# Shaping a nanobody against a phage tail assembly chaperone

The target is a phage tail assembly chaperone from Gemmata, possibly just one domain of it.

Target: MTKEDLIAALKKKPITVTVGDVEVFVKPLTVAEKEKFAAWRKDNPGPIGVVGRLLAASLCDESGALLFAGPEEVADLDGALAEQVWDRVIEISGMGADPKKASSPSGQA

Starting nanobody: QVQLQESGGGLVQAGGSLRLSCAASGSISSFSFMGWYRQAPGKEREFVATIYRGGYTEYADSVKGRFTISRDNAKNTVYLQMNSLKPEDTAVYYCAVIEKPSLGGGDAYAYWGQGTQVTVSS

Backbone model:
């Protein structure tokens, strides 16, 4: 087994997200992409720019190759598509709320 | 047009707690971030916390572990539970809704409240 074979086996494959009649592919961020995003977040706290950056790092073809070079290319994407895939992007990237953590004080109990 | 109405500000002693609320009237997109910013006298407005309807949250480093943001999507209302308050938390707190966030990292569709004063005495 080559190094390339091992690396390919360790990569998560894209998931398919259906938007109306269209299927799109979403992958988790690689280690390098996570580090780049975290570094950017230190200089850009808050929600502005987060969606475009995560979509650019997640939207891919069936093989996992990124469709967009960066957030500026994603800016032309249909907002309705972005809205429908966003929850899946958050989930697969590990950034969403974990229902089992009980991290919300408004948990109403 | 979205209008934001904040409540829950006031004067509190250091170590105390306050709970801010902000209700959005009018139509807001389900694809929105609700959150809080603050501005102390002589300083620039700074990010405090934000929440997306799916539970994604972010906090400024200065408030992590002390502040908790939550959201009632049915009421279009965001809350900020502020515990272990410090004099440094004294500021006008602004509710914000960022609707249909810009995908390219440029302009955002933002609505701002009028602000509510929080004063933390030592």
């Amino acid at each position: 087994m080559t190094k390339e074979d091992l690396i390919a086996a360790l990569k998560k494959k894209p998931i398919t997200v259906t938007v109306g009649d269209v299927e799109v592919f979403v992958k988790p961020l690689t280690v390098a992409e996570k580090e780049k995003f975290a570094a950017w977040r230190k200089d850009n706290p808050g929600p502005i720019g987060v969606v475009g950056r995560l979509l650019a790092a997640s939207l891919c073809d069936e093989s996992g190759a990124l469709l967009f070079a960066g957030p500026e290319e994603v800016a032309d994407l249909d907002g309705a598509l972005a809205e429908q895939v966003w929850d899946r992007v958050i989930e697969i990237s590990g950034m969403g709320a974990d229902p089992k953590k009980a991290s919300s004080p408004s948990g109403q109990a | 047009q979205v209008q934001l109405q904040e409540s829950g500000g006031g004067l509190v002693q250091a170590g105390g707690s306050l709970r801010l609320s902000c209700a959005a009237s009018g139509s807001i997109s389900s694809f929105s971030f609700m959150g809080w910013y603050r501005q102390a006298p002589g300083k620039e407005r700074e990010f405090v916390a934000t929440i997306y309807r799916g539970g994604y949250t972010e906090y400024a480093d200065s408030v992590k572990g002390r502040f908790t943001i939550s959201r009632d999507n049915a009421k279009n209302t965001v809350y900020l539970q502020m515990n272990s308050l410090k004099p440094e938390d004294t500021a006008v707190y602004y509710c914000a809704v960022i609707e249909k966030p810009s995908l390219g990292g440029g302009d955002a569709y933002a609505y701002w409240g009028q602000g509510t004063q929080v004063t933390v005495s030592s």

Numbering runs sequentially along each chain, without an antibody scheme. Every structure and binding outcome here comes from computation, not experiment.

The binder's F33 (CDR1), F47 (framework), T50 (CDR2) and I98 (CDR3) gather around P47 in a target loop. In CDR2, Y52 leans on target W86 and hydrogen-bonds to D87, Y56 meets target M95, and E58 pairs with target R41. In CDR3, P101 rests on target V51, and L103 on target V74 and A75.

All swaps are in the binder. Each variant is built from, and compared with, the best so far, called the working design.

## 1. E58L and S102G

E58 forms a salt bridge with target R41, while S102 in CDR3 grazes target G52. Is predicted binding lower or higher after these swaps?

Result: Much higher, and this becomes the working design.

L58 lies against target R41, P47 and V50, and G102 brushes target G49. The pose shifts, bringing Y56 onto target W86 and loosening P101 from V51. Leucine plausibly suits this largely nonpolar patch better than a charge, though neither swap is tested alone.

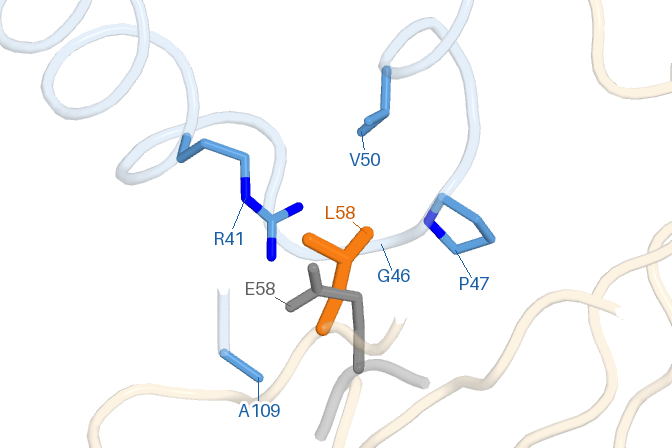
E58L beside target R41, P47 and V50, with the old side chain gray, the new one orange and target residues blue. These views use one predicted model apiece and draw its polar contacts as dashes; the discussion ignores those that don't recur across predictions.

## 2. F31R, R53Y and P101F

F31 in CDR1 touches target V51, E83 and W86, and its backbone hydrogen-bonds to E83. R53 in CDR2 pairs with target E83 and D87; P101 skims V51. Is predicted binding impaired?

Result: Yes, severely.

The variant cannot be placed reliably. Losing both a ring and a complementary charge beside the target's acidic helix is a likely cause.

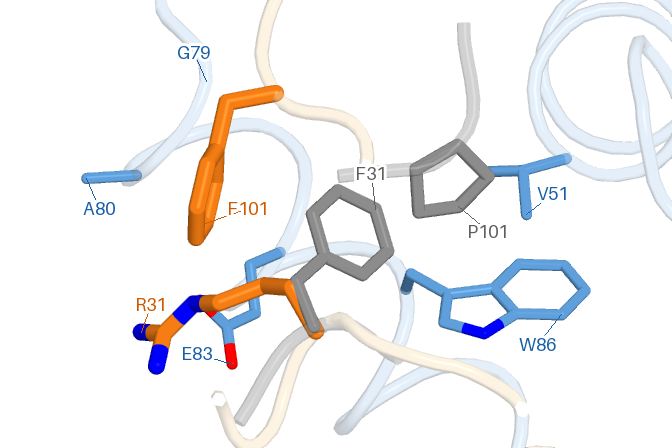
F31R and P101F overlaid on the earlier pose, near target V51, G79, E83 and W86.

## 3. F31L and K100F

F31 sits against target V51, E83 and W86, whereas K100 in CDR3 has no lasting contact. How would you characterise the effect on predicted binding?

Result: Strongly unfavourable.

No dependable pose emerges. Leucine may cover the patch less fully than a flat ring, but either swap could be responsible.

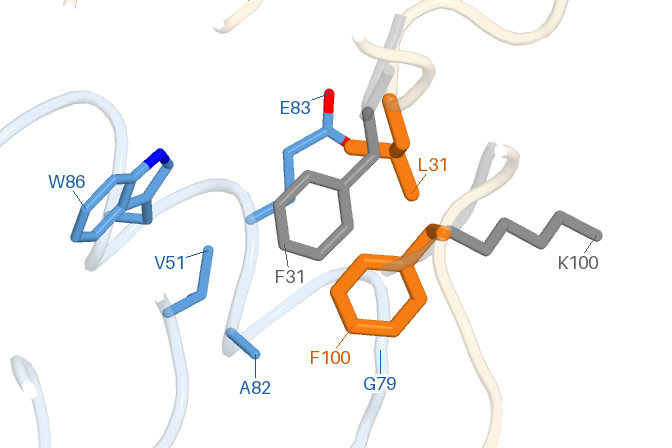
F31L and K100F on the earlier pose, near target V51, E83 and W86.

## 4. Y52H and G54Y

Y52 touches target W86 and hydrogen-bonds to D87. G54, also in CDR2, skims target I90, G96 and A97. Does predicted binding rise or fall?

Result: It falls sharply.

H52 hardly reaches target W86. Y54 contacts target E83 and D87, hydrogen-bonding to E83, but R53 loses its salt bridge to D87. The new ring may compete with that arginine, while histidine offers W86 less nonpolar surface.

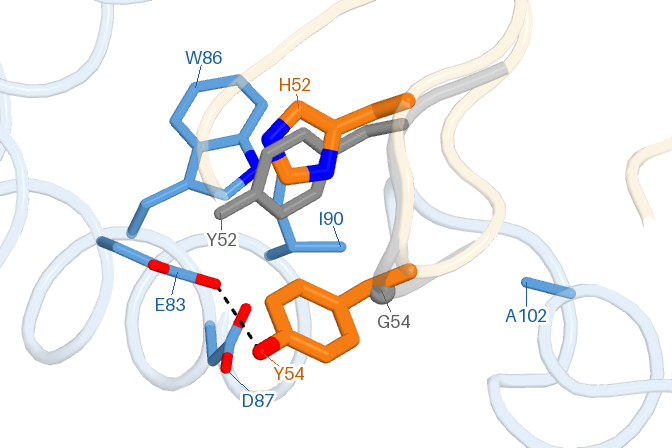
G54Y and Y52H beside target E83, W86, D87 and I90.

## 5. Y56R, Y59F and G105P

Y56 nestles among target V50, L54, W86, I90 and M95. Y59 in CDR2 grazes target R41, and G105 in CDR3 makes no persistent contact. Do these swaps harm predicted binding?

Result: Yes, badly.

The placement becomes uncertain. Arginine seems ill suited to that hydrophobic pocket, and proline may also constrain CDR3.

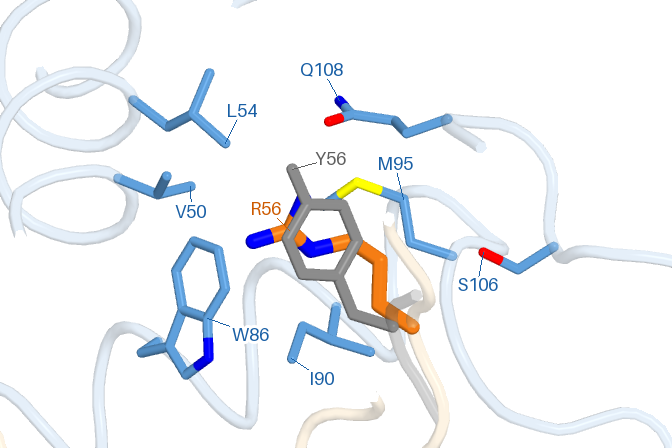
Y56R on the earlier pose, among target V50, L54, W86, I90 and M95.

## 6. T50S, Y56Q and L58Y

T50 touches target P47, Y56 occupies the hydrophobic pocket, and L58 meets target R41, P47 and V50. What is the effect on predicted binding?

Result: Very unfavourable.

No trustworthy pose is found. Serine and glutamine give up nonpolar surface, and tyrosine may crowd the leucine's site; their shares cannot be separated.

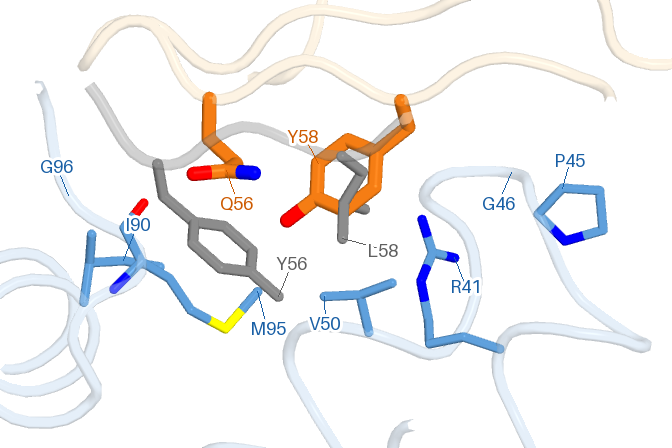
Y56Q and L58Y near target R41, V50, I90 and M95.

## 7. G55P, Y59Q and G105D

G55 in CDR2 brushes target M95, G96 and A97. Y59 lightly touches target R41, and G105 has no regular partner. Is predicted binding lower or higher?

Result: Far lower.

The binder has no reliable position. Such light contacts explain little, though proline could distort the CDR2 turn.

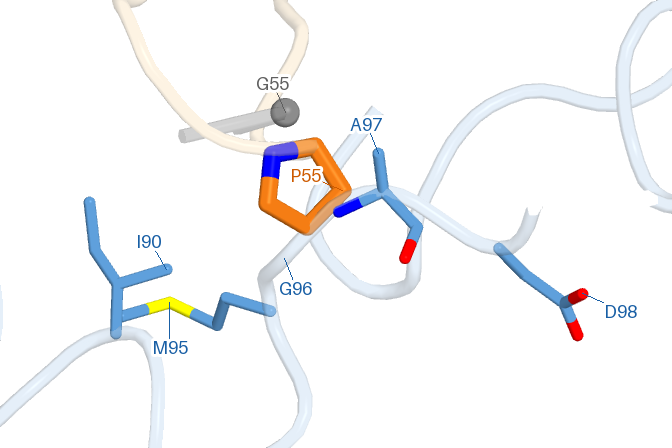
G55P on the earlier pose, beside target M95, G96 and A97.

## 8. Y52L, G55R and G102S

Y52 contacts target W86 and D87, G55 skims the target's M95 to A97 loop, and G102 grazes target G49. Is predicted binding impaired?

Result: No, it is enhanced, and this variant becomes the working design.

L52 keeps target W86 without the hydrogen bond to D87, R55 forms a salt bridge with target E91, and the restored S102 makes only glancing contacts. As the pose shifts, R53 gains a hydrogen bond to target E83's backbone. S30 loses its bond to E83, F31 leaves target V51, and L103 leaves target A82. The added charge pair may outweigh these losses, though it is not isolated.

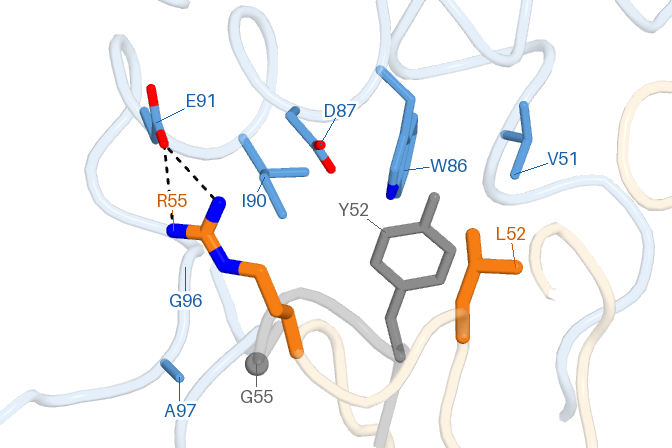
G55R and Y52L beside target W86, D87 and E91.

## 9. F31L, I98V and G106R

F31 now rests on target A82, E83 and W86, and I98 on target P47 and I48. G106 in CDR3 has no lasting contact. How is predicted binding affected?

Result: Unfavourably; it suffers.

L31 keeps the same partners, V98 loses target I48, and R106 finds no steady partner. The pose shifts: S30, R53 and K100 gain contacts, but R53 loses its bonds to target E83, and R55 its bridge to E91. Smaller side chains may seat the binder differently, at the expense of those pairs.

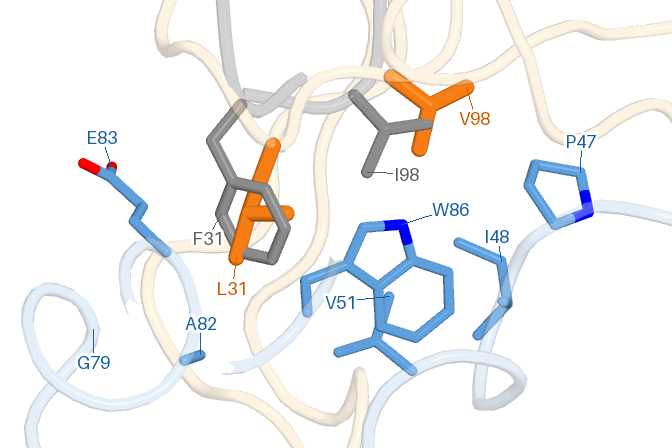
F31L and I98V near target P47, I48, E83 and W86.

## 10. Y59F, K100F and G106R

Y59 grazes target R41 and Q108, while neither K100 nor G106 holds a steady contact. Is predicted binding lower or higher?

Result: Higher, and all three swaps enter the working design.

F100 lies on target V51, R106 forms a salt bridge with target D76, and F59 still brushes R41. F31 regains V51, S102 meets D76, and P101 makes a backbone hydrogen bond with target G79. A better-anchored CDR3 is the likely explanation. Each swap appeared earlier in a losing variant, so a group's outcome need not describe its members.

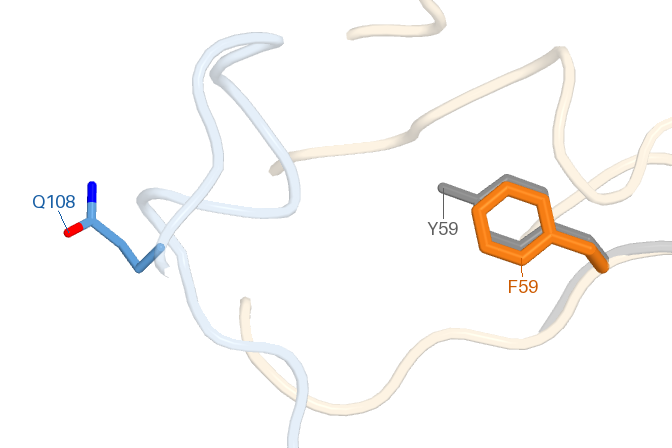
Y59F with target Q108.

## 11. R55Y, L58A and G105Y

R55 pairs with target E91 and bonds to A97 through the backbone. L58 touches target R41, P47 and V50; G105 skims target I48. Does predicted binding suffer?

Result: Yes, greatly.

No convincing pose remains. Tyrosine cannot form the salt bridge, and alanine probably leaves a gap where leucine sat.

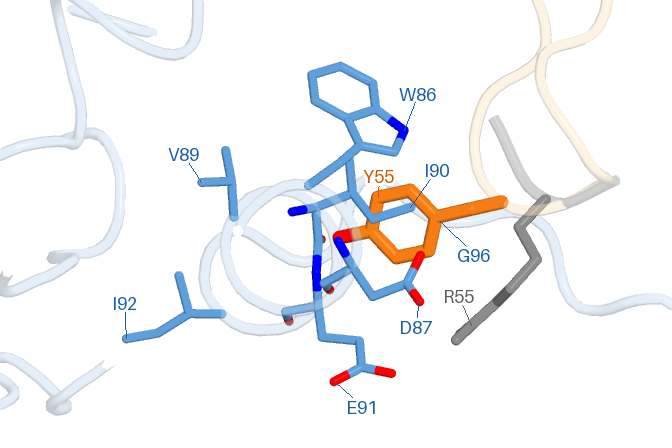
R55Y on the earlier pose, near target D87, I90 and E91.

## 12. S30Y, F33W and L103P

S30 in CDR1 hydrogen-bonds to target E83, and F33 covers target P47 and V51. L103 touches target L55, V74, L77 and G79, with backbone hydrogen bonds to G52, A75 and L77. How would you characterise the predicted effect?

Result: Strongly unfavourable.

The complex cannot be modelled with confidence. Proline lacks a backbone NH and may break the bonding at 103, while the larger rings could crowd CDR1.

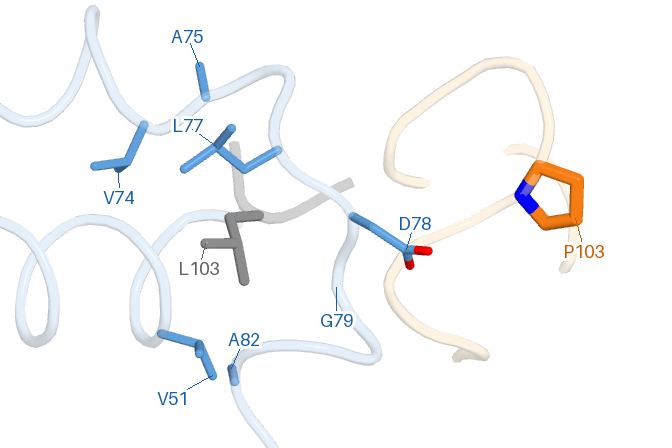
L103P on the earlier pose, near target V74, A75, L77 and G79.

## 13. G54Q, R55L and P101I

G54 brushes target P99, R55 holds target E91 and A97, and P101's backbone bonds to target G79. Does predicted binding go up or down?

Result: Down, by a wide margin.

The pose is unresolved. Leucine removes the charge facing target E91, and replacing glycine and proline may reshape both loops.

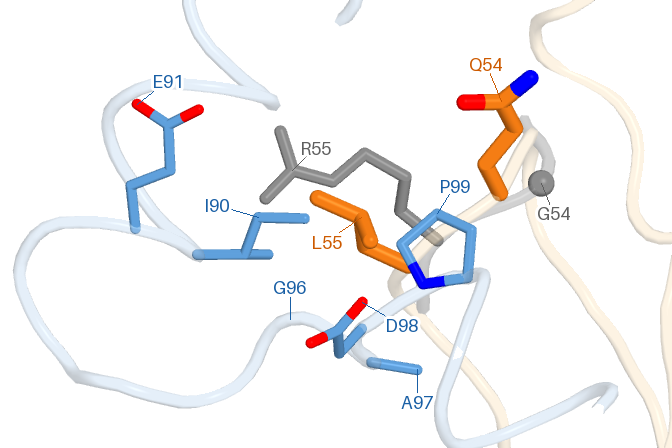
R55L and G54Q on the earlier pose, near target E91, A97 and P99.

## 14. F33L, T50L and L103V

F33 and T50 both touch target P47, with F33 also reaching V51. L103 sits among target L55, V74 and L77. Is predicted binding impaired?

Result: Yes, heavily.

No reliable placement is found. All three replacements are hydrophobic, which suggests that shape matters too: valine, for example, is shorter than leucine and branches nearer the backbone.

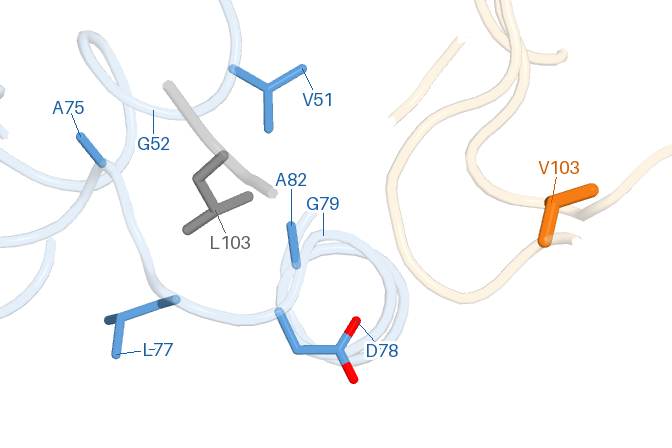
L103V on the earlier pose, near target G52, A75 and L77.

## 15. Y56F and R106G

Y56 fills the pocket beside target W86 and M95, and R106 pairs with target D76. What is the effect on predicted binding?

Result: Very unfavourable.

The binder's position becomes uncertain. Losing the salt bridge is a plausible cause, although earlier designs dock with G106, so the tyrosine hydroxyl may matter too.

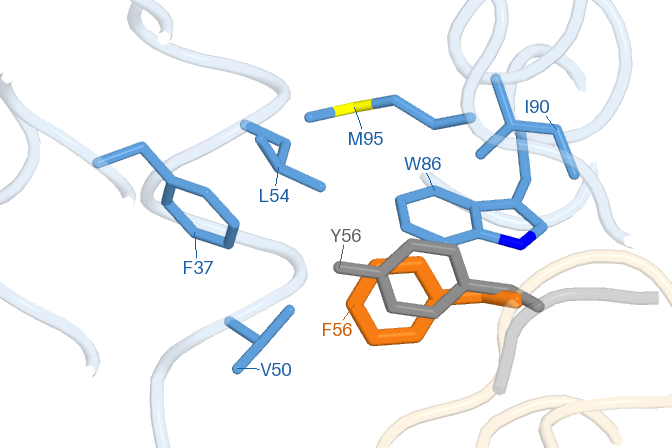
Y56F on the earlier pose, among target V50, L54, W86, I90 and M95.

## 16. L52I, I98F and G104A

L52 touches target W86, I98 touches target P47, and G104 in CDR3 shares a backbone hydrogen bond with target A75. Is predicted binding lower or higher?

Result: Much lower.

I52 and F98 keep their partners, but A104 merely rests against target A75. P101 loses its bond to target G79, R53 loses its bond to E83's backbone, and F100 slides from target V51 to I48. Added bulk may unsettle CDR3, and new contacts from R53 and L103 apparently cannot compensate.

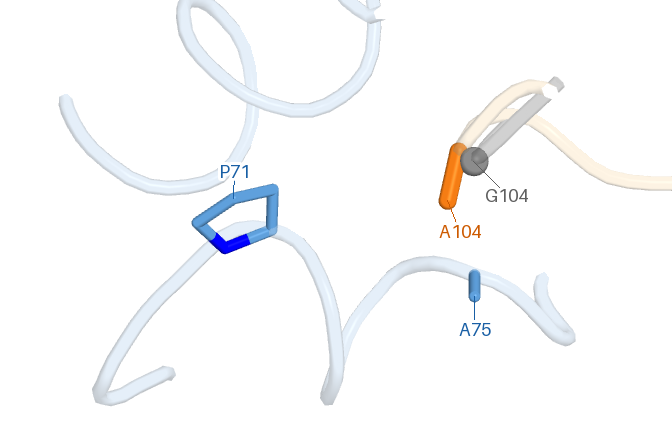
G104A beside target P71 and A75.

## 17. F33V, G54Y and G105K

F33 spans target P47 and V51, while G54 skims target P99 and G105 skims target I48. Do these swaps weaken predicted binding?

Result: Yes, substantially.

V33 keeps only target P47, Y54 lies on target D87, I90 and E91, and K105 still grazes I48. The pose shifts, and R53 and I98 gain contacts, but Y56 loses target V50, F100 loses V51, and P101 loses its bond to G79. Thinner coverage of V51 and bulk at 54 probably both contribute.

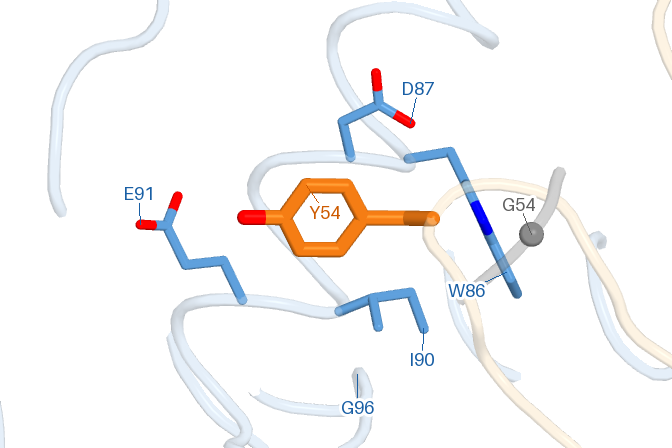
G54Y near target D87, I90 and E91, with the old binder overlaid on the new pose.

## 18. F31I, S102T and G104L

F31 contacts target V51, A82, E83 and W86. S102 touches target D76, and G104 bonds to target A75 through the backbone. How would you characterise the predicted effect?

Result: Strongly unfavourable.

No dependable pose emerges. The ring at 31 is gone, and branched side chains may crowd the stretch of CDR3 that hugs the target.

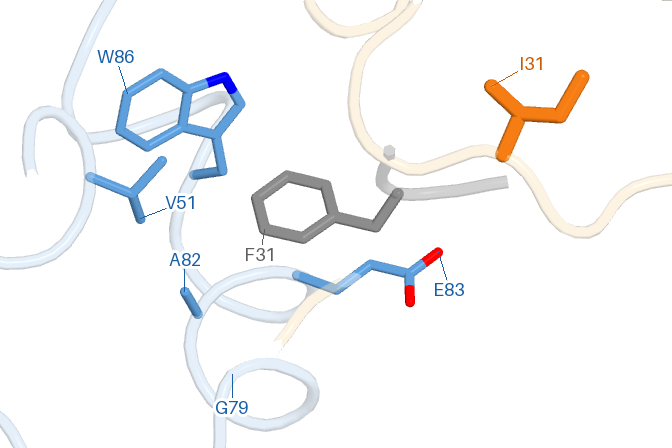
F31I on the earlier pose, near target V51, A82, E83 and W86.

## The overall best design

Variant 10 is the best, with a confidently modelled interface and far better predicted binding than the start. It carries Y52L, G55R, E58L, Y59F, K100F and G106R, with position 102 back to serine.

Final nanobody: QVQLQESGGGLVQAGGSLRLSCAASGSISSFSFMGWYRQAPGKEREFVATILRGRYTLFADSVKGRFTISRDNAKNTVYLQMNSLKPEDTAVYYCAVIEFPSLGGRDAYAYWGQGTQVTVSS

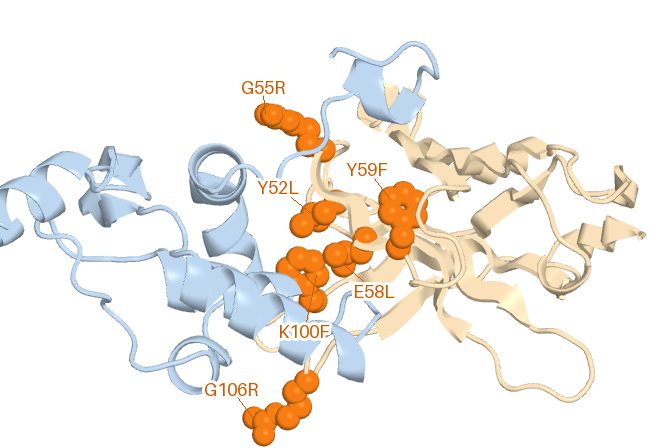
The final complex, with the target pale blue, the binder pale orange and side chains that differ from the start as orange spheres.

## What this target wants

The predictions favor a closely fitted hydrophobic centre. Binder F33, F47, T50 and I98 surround target P47, with L58 reaching P47 and V50. The rings of F31, F33 and F100 cover target V51, L52 meets target W86, and Y56 fills the pocket lined by target V50, L54, W86, I90 and M95.

Around that centre, they favor arginines facing the target's acids: R53 with E83 and D87, R55 with E91, and R106 with D76. They also favor a CDR3 that keeps leucine at 103 and lets P101, L103 and G104 hydrogen-bond through the backbone.

Because swaps always come in groups, the cautions are inferences. The predictions argue against removing the rings at binder positions 31, 33 and 56, neutralising those arginines, enlarging G54 or G104, and putting proline at 55 or 103.